Q: A serine near the start of a helix sits in the middle of this site. What protein does it belong to, and what is the starting design?

A: The target is a phosphopantetheine-binding protein from Nocardiopsaceae, and the binder is an antibody Fv. All structures and effects described here are computed predictions, not measurements.

Q: The target sequence I have is: MTPPPDGREAALDQLTTGIIAALAAMVRREPESMSTQTRLFEDLGFDSTTALELLMRLEDDFGFHAHPETLAQHHFETIGSLTDYVLEQAGV

And the starting Fv is: VH: EVQLVQSGAEVKKPGESLKISCKGSGYTSTYYYIGWVRQMPGKGLEWMGFIIPKNSFINYAPSFQGQVTISADKSISTAYLQWSSLKASDTAMYYCARNDLSDVDELNWSWGQGTLVTVSS VL: DIQMTQSPSSLSASVGDRVTITCRASQSIYKSLAWYQQKPGKAPKLLIYAASNLQSGVPSRFSGSGSGTDFTLTISSLQPEDFATYYCQQYGWLPLTFGQGTKVEIK

A model of the two together, with the target as the first chain:
């Protein structure tokens, strides 16, 4: 359907929207108050338990399996960095 | 009400295997983890690792990686801590603890009563 | 790994004293810090989570403060039942880690 050169960008946008929706439900904030620049720990009060829960929700919603050995704190620095990580895990 | 009941005290000899258990009840969430904490006689608390039973995600603290096996059987709400060959230095109290992977602003650890493991000749 | 350093390792105090225990993280954990009390032969008891939130059923003489890397547990007026060992624990990132503990003894 969409030309191949921009397929990642469309997937990135779709995933970003999905991540913001999941976060809105978890932190009970309006989706419109968040962006790819929103910091999960500093702005949304995340810790290791909420990061793991978010990851599990995203696995359920987007049908991927995260590899625990690749998971690092910087993946959860912002919504943007998390989106990149999830897209990588959903690759191949 | 969340309750964690651990298996009873063990007296073992070096080289023997051991599997201790932590059976939970009183919760319906599938988003939780069960952790294990070691306390050697007269020493502080040491986090060993945890398992998320829903997807078998396991994390070990570096000093315990390869030294023990953490596992779970979610059909009976039970987590396990296992040694293939015990050493005298494994003598300690072992606690299990449960926390929900839950909303921001909450931490709700429930602790088991502890299992004393004594390894001596 | 995030290392947690508690100070002091032990202290002696009298009933009625104000007791302060500190905990330092090797990197920012924002507010993801818990304080536990442990008495001999018992499982740890959660006192404070998210650096300053008092757990239900815990007396108001206990309080916590701090964010980032430096955290404090305060007992405003020490009671006989408060002689115990206190641990901080970070849950900001994996692996979870405890401080080495602070033993509060009767003077």
């Amino acid at each position: 359907m969409t030309p191949p050169p921009d397929g990642r960008e469309a997937a990135l946008d779709q995933l970003t929207t999905g991540i913001i929706a999941a976060l809105a439900a978890m932190v009970r904030r309006e989706p419109e108050s968040m962006s790819t620049q929103t910091r999960l720990f500093e702005d949304l009060g995340f810790d290791s338990t909420t990061a793991l829960e978010l990851l599990m929700r995203l696995e359920d919603d987007f049908g991927f399996h995260a590899h625990p050995e690749t998971l690092a704190q910087h993946h959860f620095e912002t919504i943007g960095s998390l989106t990149d990580y999830v897209l990588e895990q959903a690759g191949v | 009400e969340v309750q964690l009941v651990q298996s009873g005290a063990e007296v073992k000899k070096p080289g023997e295997s051991l599997k201790i258990s932590c059976k939970g009840s009183g919760y319906t969430s599938t988003y939780y983890y069960i952790g294990w904490v070691r306390q050697m006689p007269g020493k502080g608390l040491e986090w060993m690792g945890f398992i998320i039973p829903k997807n078998s995600f396991i994390n070990y603290a570096p000093s315990f990686q390869g030294q023990v096996t953490i596992s779970a059987d979610k059909s009976i709400s039970t987590a396990y801590l296992q040694w293939s060959s015990l050493k005298a230095s494994d003598t300690a109290m072992y606690y299990c603890a449960r926390n929900d992977l839950s909303d921001v602003d909450e931490l709700n650890w429930s602790w088991g009563q502890g299992t004393l493991v004594t390894v001596s000749s | 790994d995030i290392q947690m350093t508690q100070s002091p390792s032990s202290l002696s105090a009298s009933v009625g004293d104000r007791v302060t225990i500190t905990c330092r993280a090797s990197q920012s954990i924002y507010k993801s810090l818990a304080w536990y009390q442990q008495k001999p032969g018992k499982a740890p008891k959660l006192l404070i989570y998210a650096a300053s939130n008092l757990q239900s059923g815990v007396p108001s003489r206990f309080s916590g403060s701090g964010s980032g890397t430096d955290f404090t547990l305060t007992i405003s007026s020490l009671q006989p039942e408060d002689f115990a060992t206190y641990y901080c624990q970070q849950y900001g990132w994996l692996p979870l880690t405890f401080g080495q503990g602070t033993k509060v003894e009767i003077k």

How do they meet?

A: H: marks the heavy chain, L: the light chain, and target residues have no prefix; numbering is sequential along each chain. The serine, Ser48, hydrogen-bonds to the backbone of CDR-L3. The light chain also reaches Phe41 and Gln73, while the heavy chain covers the helix from Thr49 to Asp60.

Q: What does the first trial, H:Asp103→Glu + L:Tyr91→Pro, do?

A: Predicted affinity decreases sharply. Originally H:Asp103 forms a salt bridge with Arg28, while L:Tyr91 rests against Asp47 and hydrogen-bonds to Ser48 through its backbone. The variant cannot be placed reliably, so its contacts are unknown. Proline may distort that backbone, but either edit could be responsible.

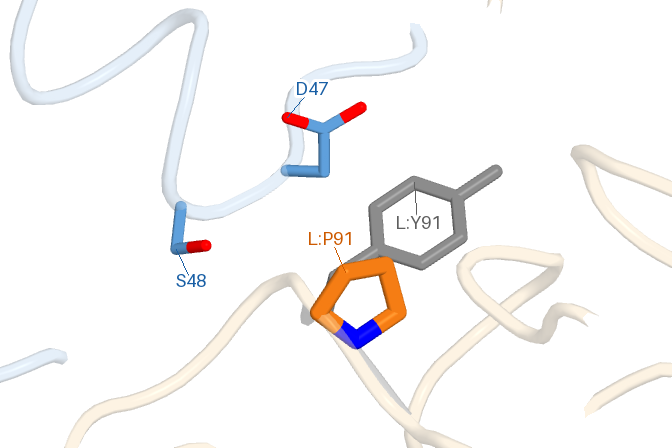
L:Tyr91→Pro laid onto the earlier pose, with the old side chain gray, the new one orange, and target residues Asp47 and Ser48 blue. Throughout, dashed lines are the polar contacts of just the one model drawn; only those that persist from model to model count as bonds in the text.

Q: And H:Asn55→Arg + H:Val104→Leu?

A: The pair is predicted to be very harmful. H:Asn55 starts with a hydrogen bond to Glu59, and H:Val104 sits against Gly45, Phe46 and Thr50. Larger side chains may not fit, though the new complex is too uncertain to tell.

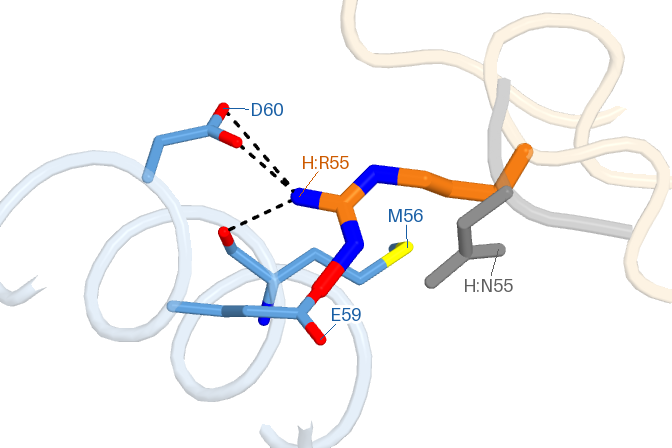
H:Asn55→Arg, with target residues Met56, Glu59 and Asp60.

Q: What about L:Asn53→Ser?

A: It is predicted to be harmless, with no gain. Neither side chain makes lasting contact with the target, and H:Lys54 leaves Met56 at no evident cost. The starting design stays.

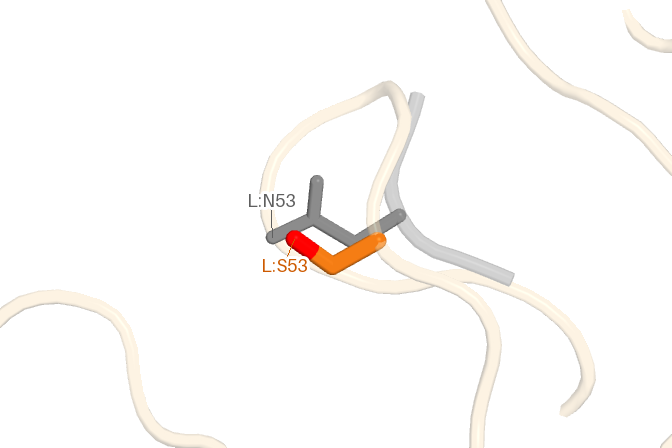
L:Asn53→Ser, with no target residue close enough to draw.

Q: How does H:Tyr31→Arg + H:Trp109→Ile fare?

A: Predicted affinity increases greatly, making this the best design so far. H:Tyr31 lies against Met56 and hydrogen-bonds to Asp60. Arginine keeps the Met56 contact and forms salt bridges with Glu53 and Asp60, which plausibly outweigh the like charge of nearby Arg57.

Elsewhere, H:Tyr33 gains Leu52, H:Val104 gains Met26 and H:Asp105 pairs with Arg28, while H:Ile52 and H:Lys54 lose Met56. Neither residue at H:109 steadily touches the target, but an indirect contribution remains possible.

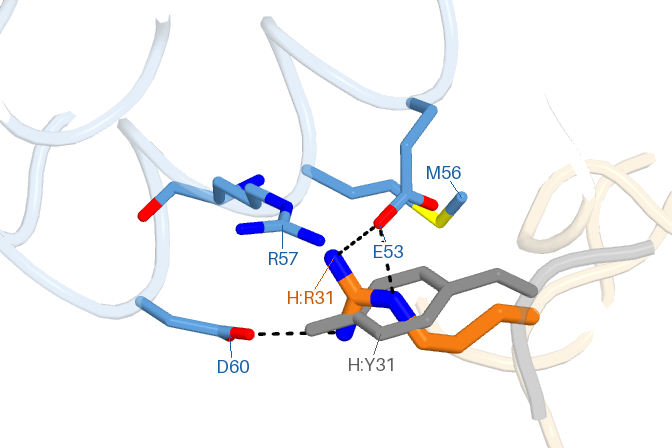
H:Tyr31→Arg, with target residues Glu53, Met56, Arg57 and Asp60.

Q: With those edits kept, what does L:Leu94→Phe do?

A: It is predicted to be helpful and is carried forward. Leucine touches Ser48, whereas the larger ring also reaches Leu52, probably burying more of that hydrophobic surface. H:Ile52 and H:Lys54 regain Met56 as H:Leu101 loses it, and H:Phe57 picks up Ala66.

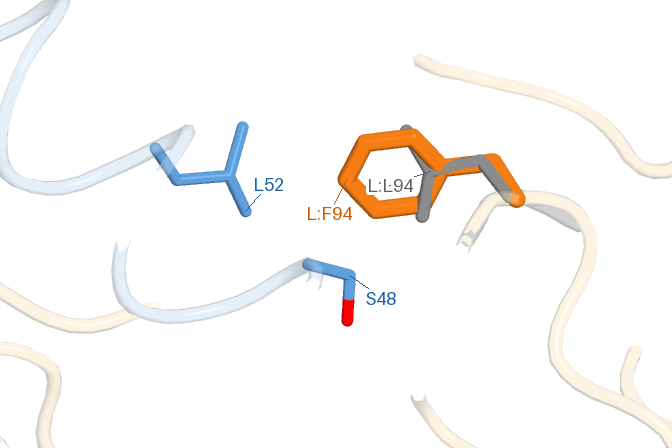
L:Leu94→Phe, with target residues Ser48 and Leu52.

Q: What comes of H:Lys54→Arg + H:Asp105→Tyr + L:Gly92→Leu?

A: Predicted affinity increases, and all three join the best design so far. H:Arg54 keeps the salt bridge to Asp60 but leaves Met56. H:Tyr105 trades the Arg28 salt bridge for packing against Val27, Leu44, Gly45 and Thr50, plus a hydrogen bond to the Leu44 backbone. L:Leu92 preserves the backbone bond to Ser48 and adds contact with Phe41. H:Leu101 also recovers Met56, while H:Val104 loses Thr50. Broader packing is a likely explanation, though no single edit can take the credit.

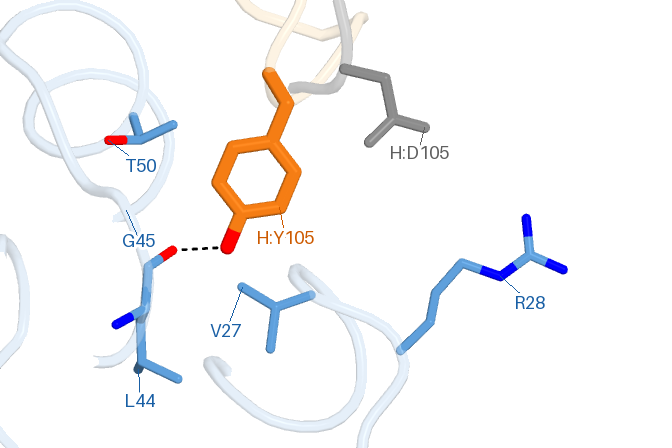
H:Asp105→Tyr, with target residues Val27, Arg28, Leu44, Gly45 and Thr50.

Q: And L:Tyr30→Phe?

A: Predicted affinity is essentially unchanged, so tyrosine stays. Both rings lie against Phe41 and Glu42, suggesting that the hydroxyl adds little.

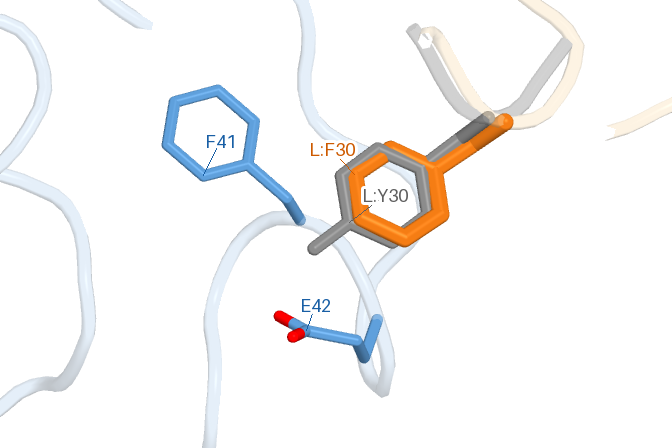
L:Tyr30→Phe, with target residues Phe41 and Glu42.

Q: What about H:Ile52→Met + H:Leu101→Met + H:Ser102→Arg?

A: Together they are predicted to be harmful. The methionines keep their predecessors' contacts, with H:Met52 adding Met56 and H:Met101 adding Glu53. H:Arg102, like the serine, only grazes the target. Despite further gains by H:Asn99 and H:Val104, H:Tyr105 loses its hydrogen bond and its packing against Leu44 and Gly45. That loss may outweigh the new contacts, and the edits are dropped.

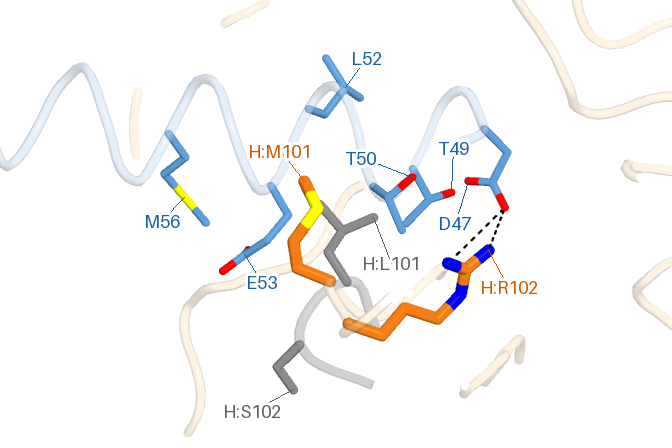
H:Leu101→Met + H:Ser102→Arg, with target residues including Thr49, Leu52, Glu53 and Met56.

Q: How does H:Asn59→Gly + L:Leu96→Phe fare?

A: Predicted affinity decreases. Glycine gives up a faint contact with Pro68. L:Phe96 presses against Ser48, which leucine only brushes, but L:Phe94 loses both Ser48 and Leu52. The two rings may be competing for space.

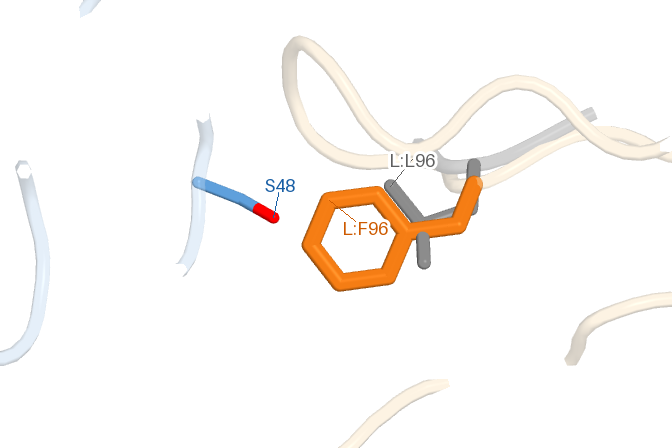
L:Leu96→Phe, with target residue Ser48.

Q: What does L:Trp93→His do?

A: It brings a large decrease in predicted affinity. Tryptophan nestles among Phe41, Ala51, Leu71, Ala72, Gln73 and Phe76. Histidine retains only Phe41 and Gln73, adding a hydrogen bond to the latter. Its smaller, more polar ring probably cannot fill this mostly hydrophobic pocket. Among other shifts, H:Tyr105 loses packing against Leu44 and Gly45, and L:Tyr30 loses Phe41.

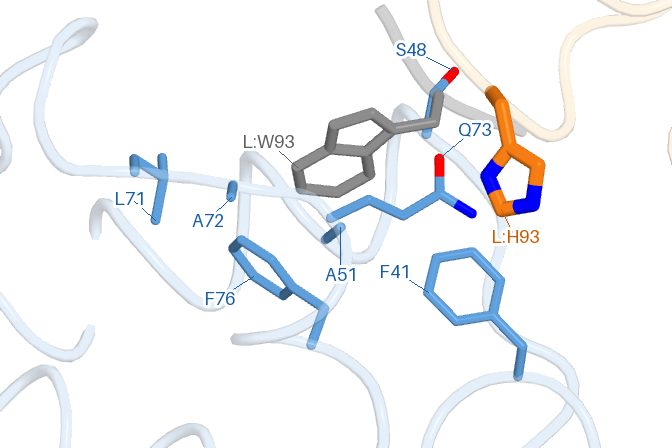
L:Trp93→His, with target residues including Phe41, Gln73 and Phe76.

Q: And H:Ile58→Phe + L:Trp93→Asn?

A: This trial is predicted to be harmful. H:Phe58 makes fuller contact with Pro68, but asparagine replaces the tryptophan's packing with just a hydrogen bond to Gln73. H:Tyr105 and L:Tyr30 again lose packing. The phenylalanine may soften the loss, though its effect is not isolated.

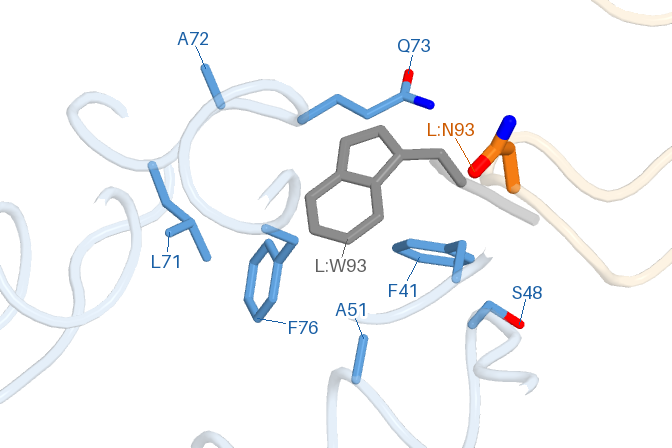
L:Trp93→Asn, with target residues including Phe41, Ala72 and Gln73.

Q: What comes of H:Arg54→His + L:Trp93→Leu?

A: Predicted affinity decreases. H:His54 touches Met56 but lacks the salt bridge to Asp60, and leucine keeps only Gln73 from the pocket. A new hydrogen bond from L:Tyr30 to Glu42 apparently does not compensate.

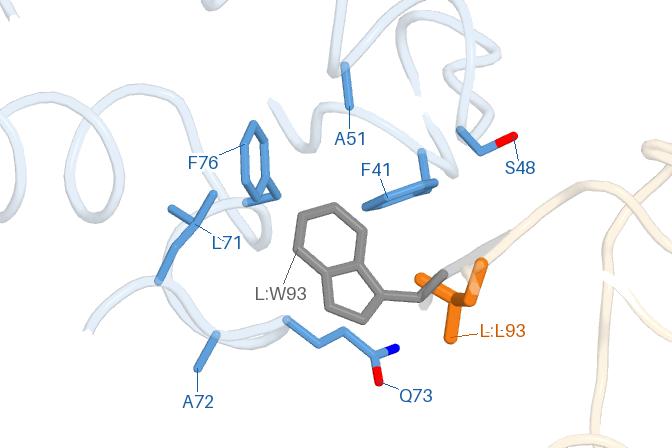
L:Trp93→Leu, with target residues including Leu71, Gln73 and Phe76.

Q: What about L:Trp93→Ala?

A: The edit is predicted to be very harmful. Alanine merely brushes Ser48 and Gln73. No contacts are lost elsewhere, which points to the vacated pocket as the cause.

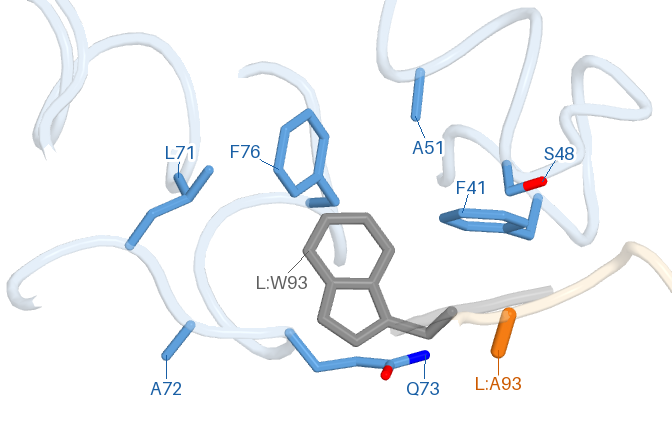
L:Trp93→Ala, with target residues including Ser48, Ala51 and Gln73.

Q: How does H:Asn55→Asp + H:Ile58→Gly + L:Trp93→Ile fare?

A: Predicted affinity decreases steeply. H:Asp55 puts a negative charge beside Glu59 in place of a hydrogen bond, although H:Arg54 now pairs with that glutamate. H:Gly58 stays at the fringe of Pro68. L:Ile93 only skims Phe41, Ser48 and Gln73, and H:Leu101 and H:Tyr105 lose some packing. Repulsion and poor pocket filling may both contribute.

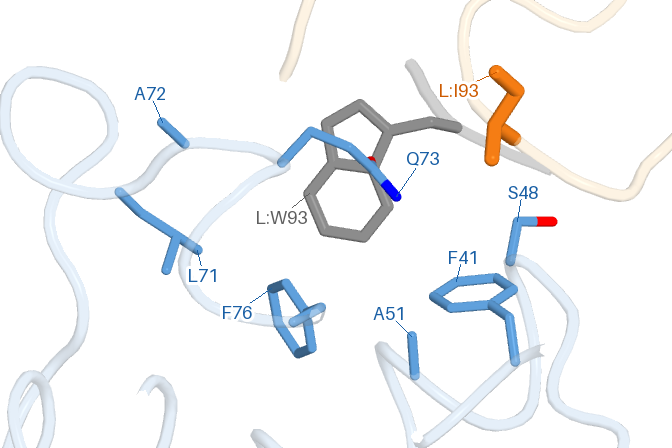
L:Trp93→Ile, with target residues including Phe41, Ser48 and Gln73.

Q: And L:Trp93→Thr?

A: Threonine is predicted to be strongly harmful. It makes only glancing contact with Ser48 and Gln73, and seems too short to reach into the pocket. H:Tyr105 and L:Tyr30 lose packing too.

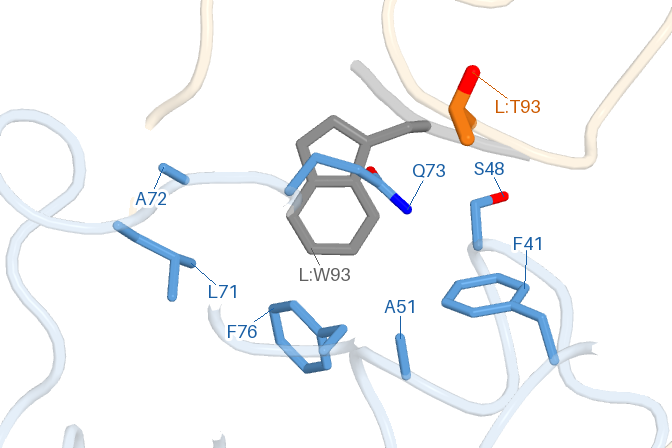
L:Trp93→Thr, with target residues including Ser48, Gln73 and Phe76.

Q: What does H:Ile58→Leu do?

A: Predicted affinity holds about level, and isoleucine stays. Either side chain hardly reaches Pro68, so the interface has little to gain or lose.

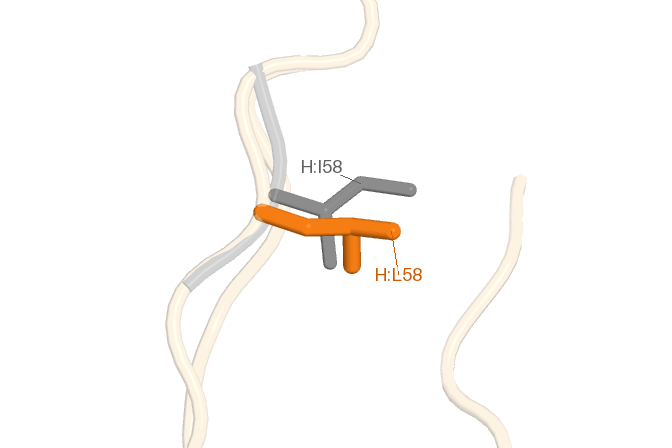
H:Ile58→Leu, with no target residue close enough to draw.

Q: Which design is best overall?

A: It carries H:Tyr31→Arg + H:Lys54→Arg + H:Asp105→Tyr + H:Trp109→Ile + L:Gly92→Leu + L:Leu94→Phe. Its predicted affinity is far above that of the starting design, and its interface is modelled with confidence.

Its sequence is: VH: EVQLVQSGAEVKKPGESLKISCKGSGYTSTRYYIGWVRQMPGKGLEWMGFIIPRNSFINYAPSFQGQVTISADKSISTAYLQWSSLKASDTAMYYCARNDLSDVYELNISWGQGTLVTVSS VL: DIQMTQSPSSLSASVGDRVTITCRASQSIYKSLAWYQQKPGKAPKLLIYAASNLQSGVPSRFSGSGSGTDFTLTISSLQPEDFATYYCQQYLWFPLTFGQGTKVEIK

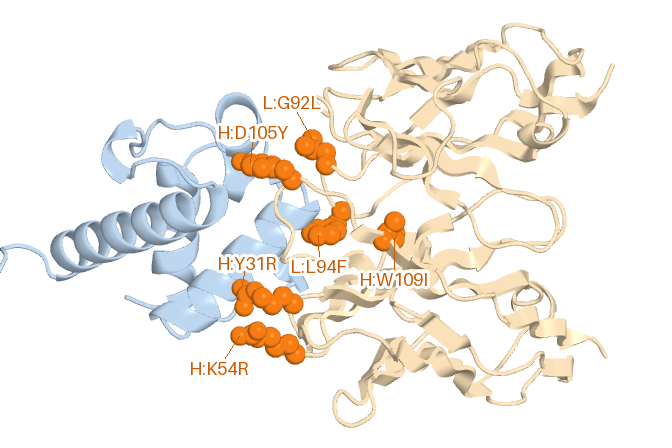
The whole final complex, with the target pale blue, the binder pale orange, and side chains that differ from the start as orange spheres.

Q: So what does this target want from a binder?

A: Most clearly, the predictions favor tryptophan at L:93, filling the pocket between Phe41 and Phe76. Beside it, they favor backbone hydrogen bonds from L:91 and L:92 to Ser48, and phenylalanine at L:94 reaching Leu52. Either tyrosine or phenylalanine serves at L:30.

On the heavy chain, the favored design surrounds Leu52 with aromatic and aliphatic side chains at H:33, H:50, H:52, H:57 and H:101. It meets the acidic Glu53 and Asp60 with H:Arg31 and H:Arg54, offers neutral H:Asn55 to Glu59, and lays H:Tyr105 against Val27 and Leu44. Support for those last four choices comes only from combined edits.

The predictions argue against smaller side chains at L:93, even hydrophobic ones. More tentatively, they disfavor proline at L:91, a charge at H:55, extra bulk at L:96, and new contacts that come at the expense of L:Phe94 or H:Tyr105.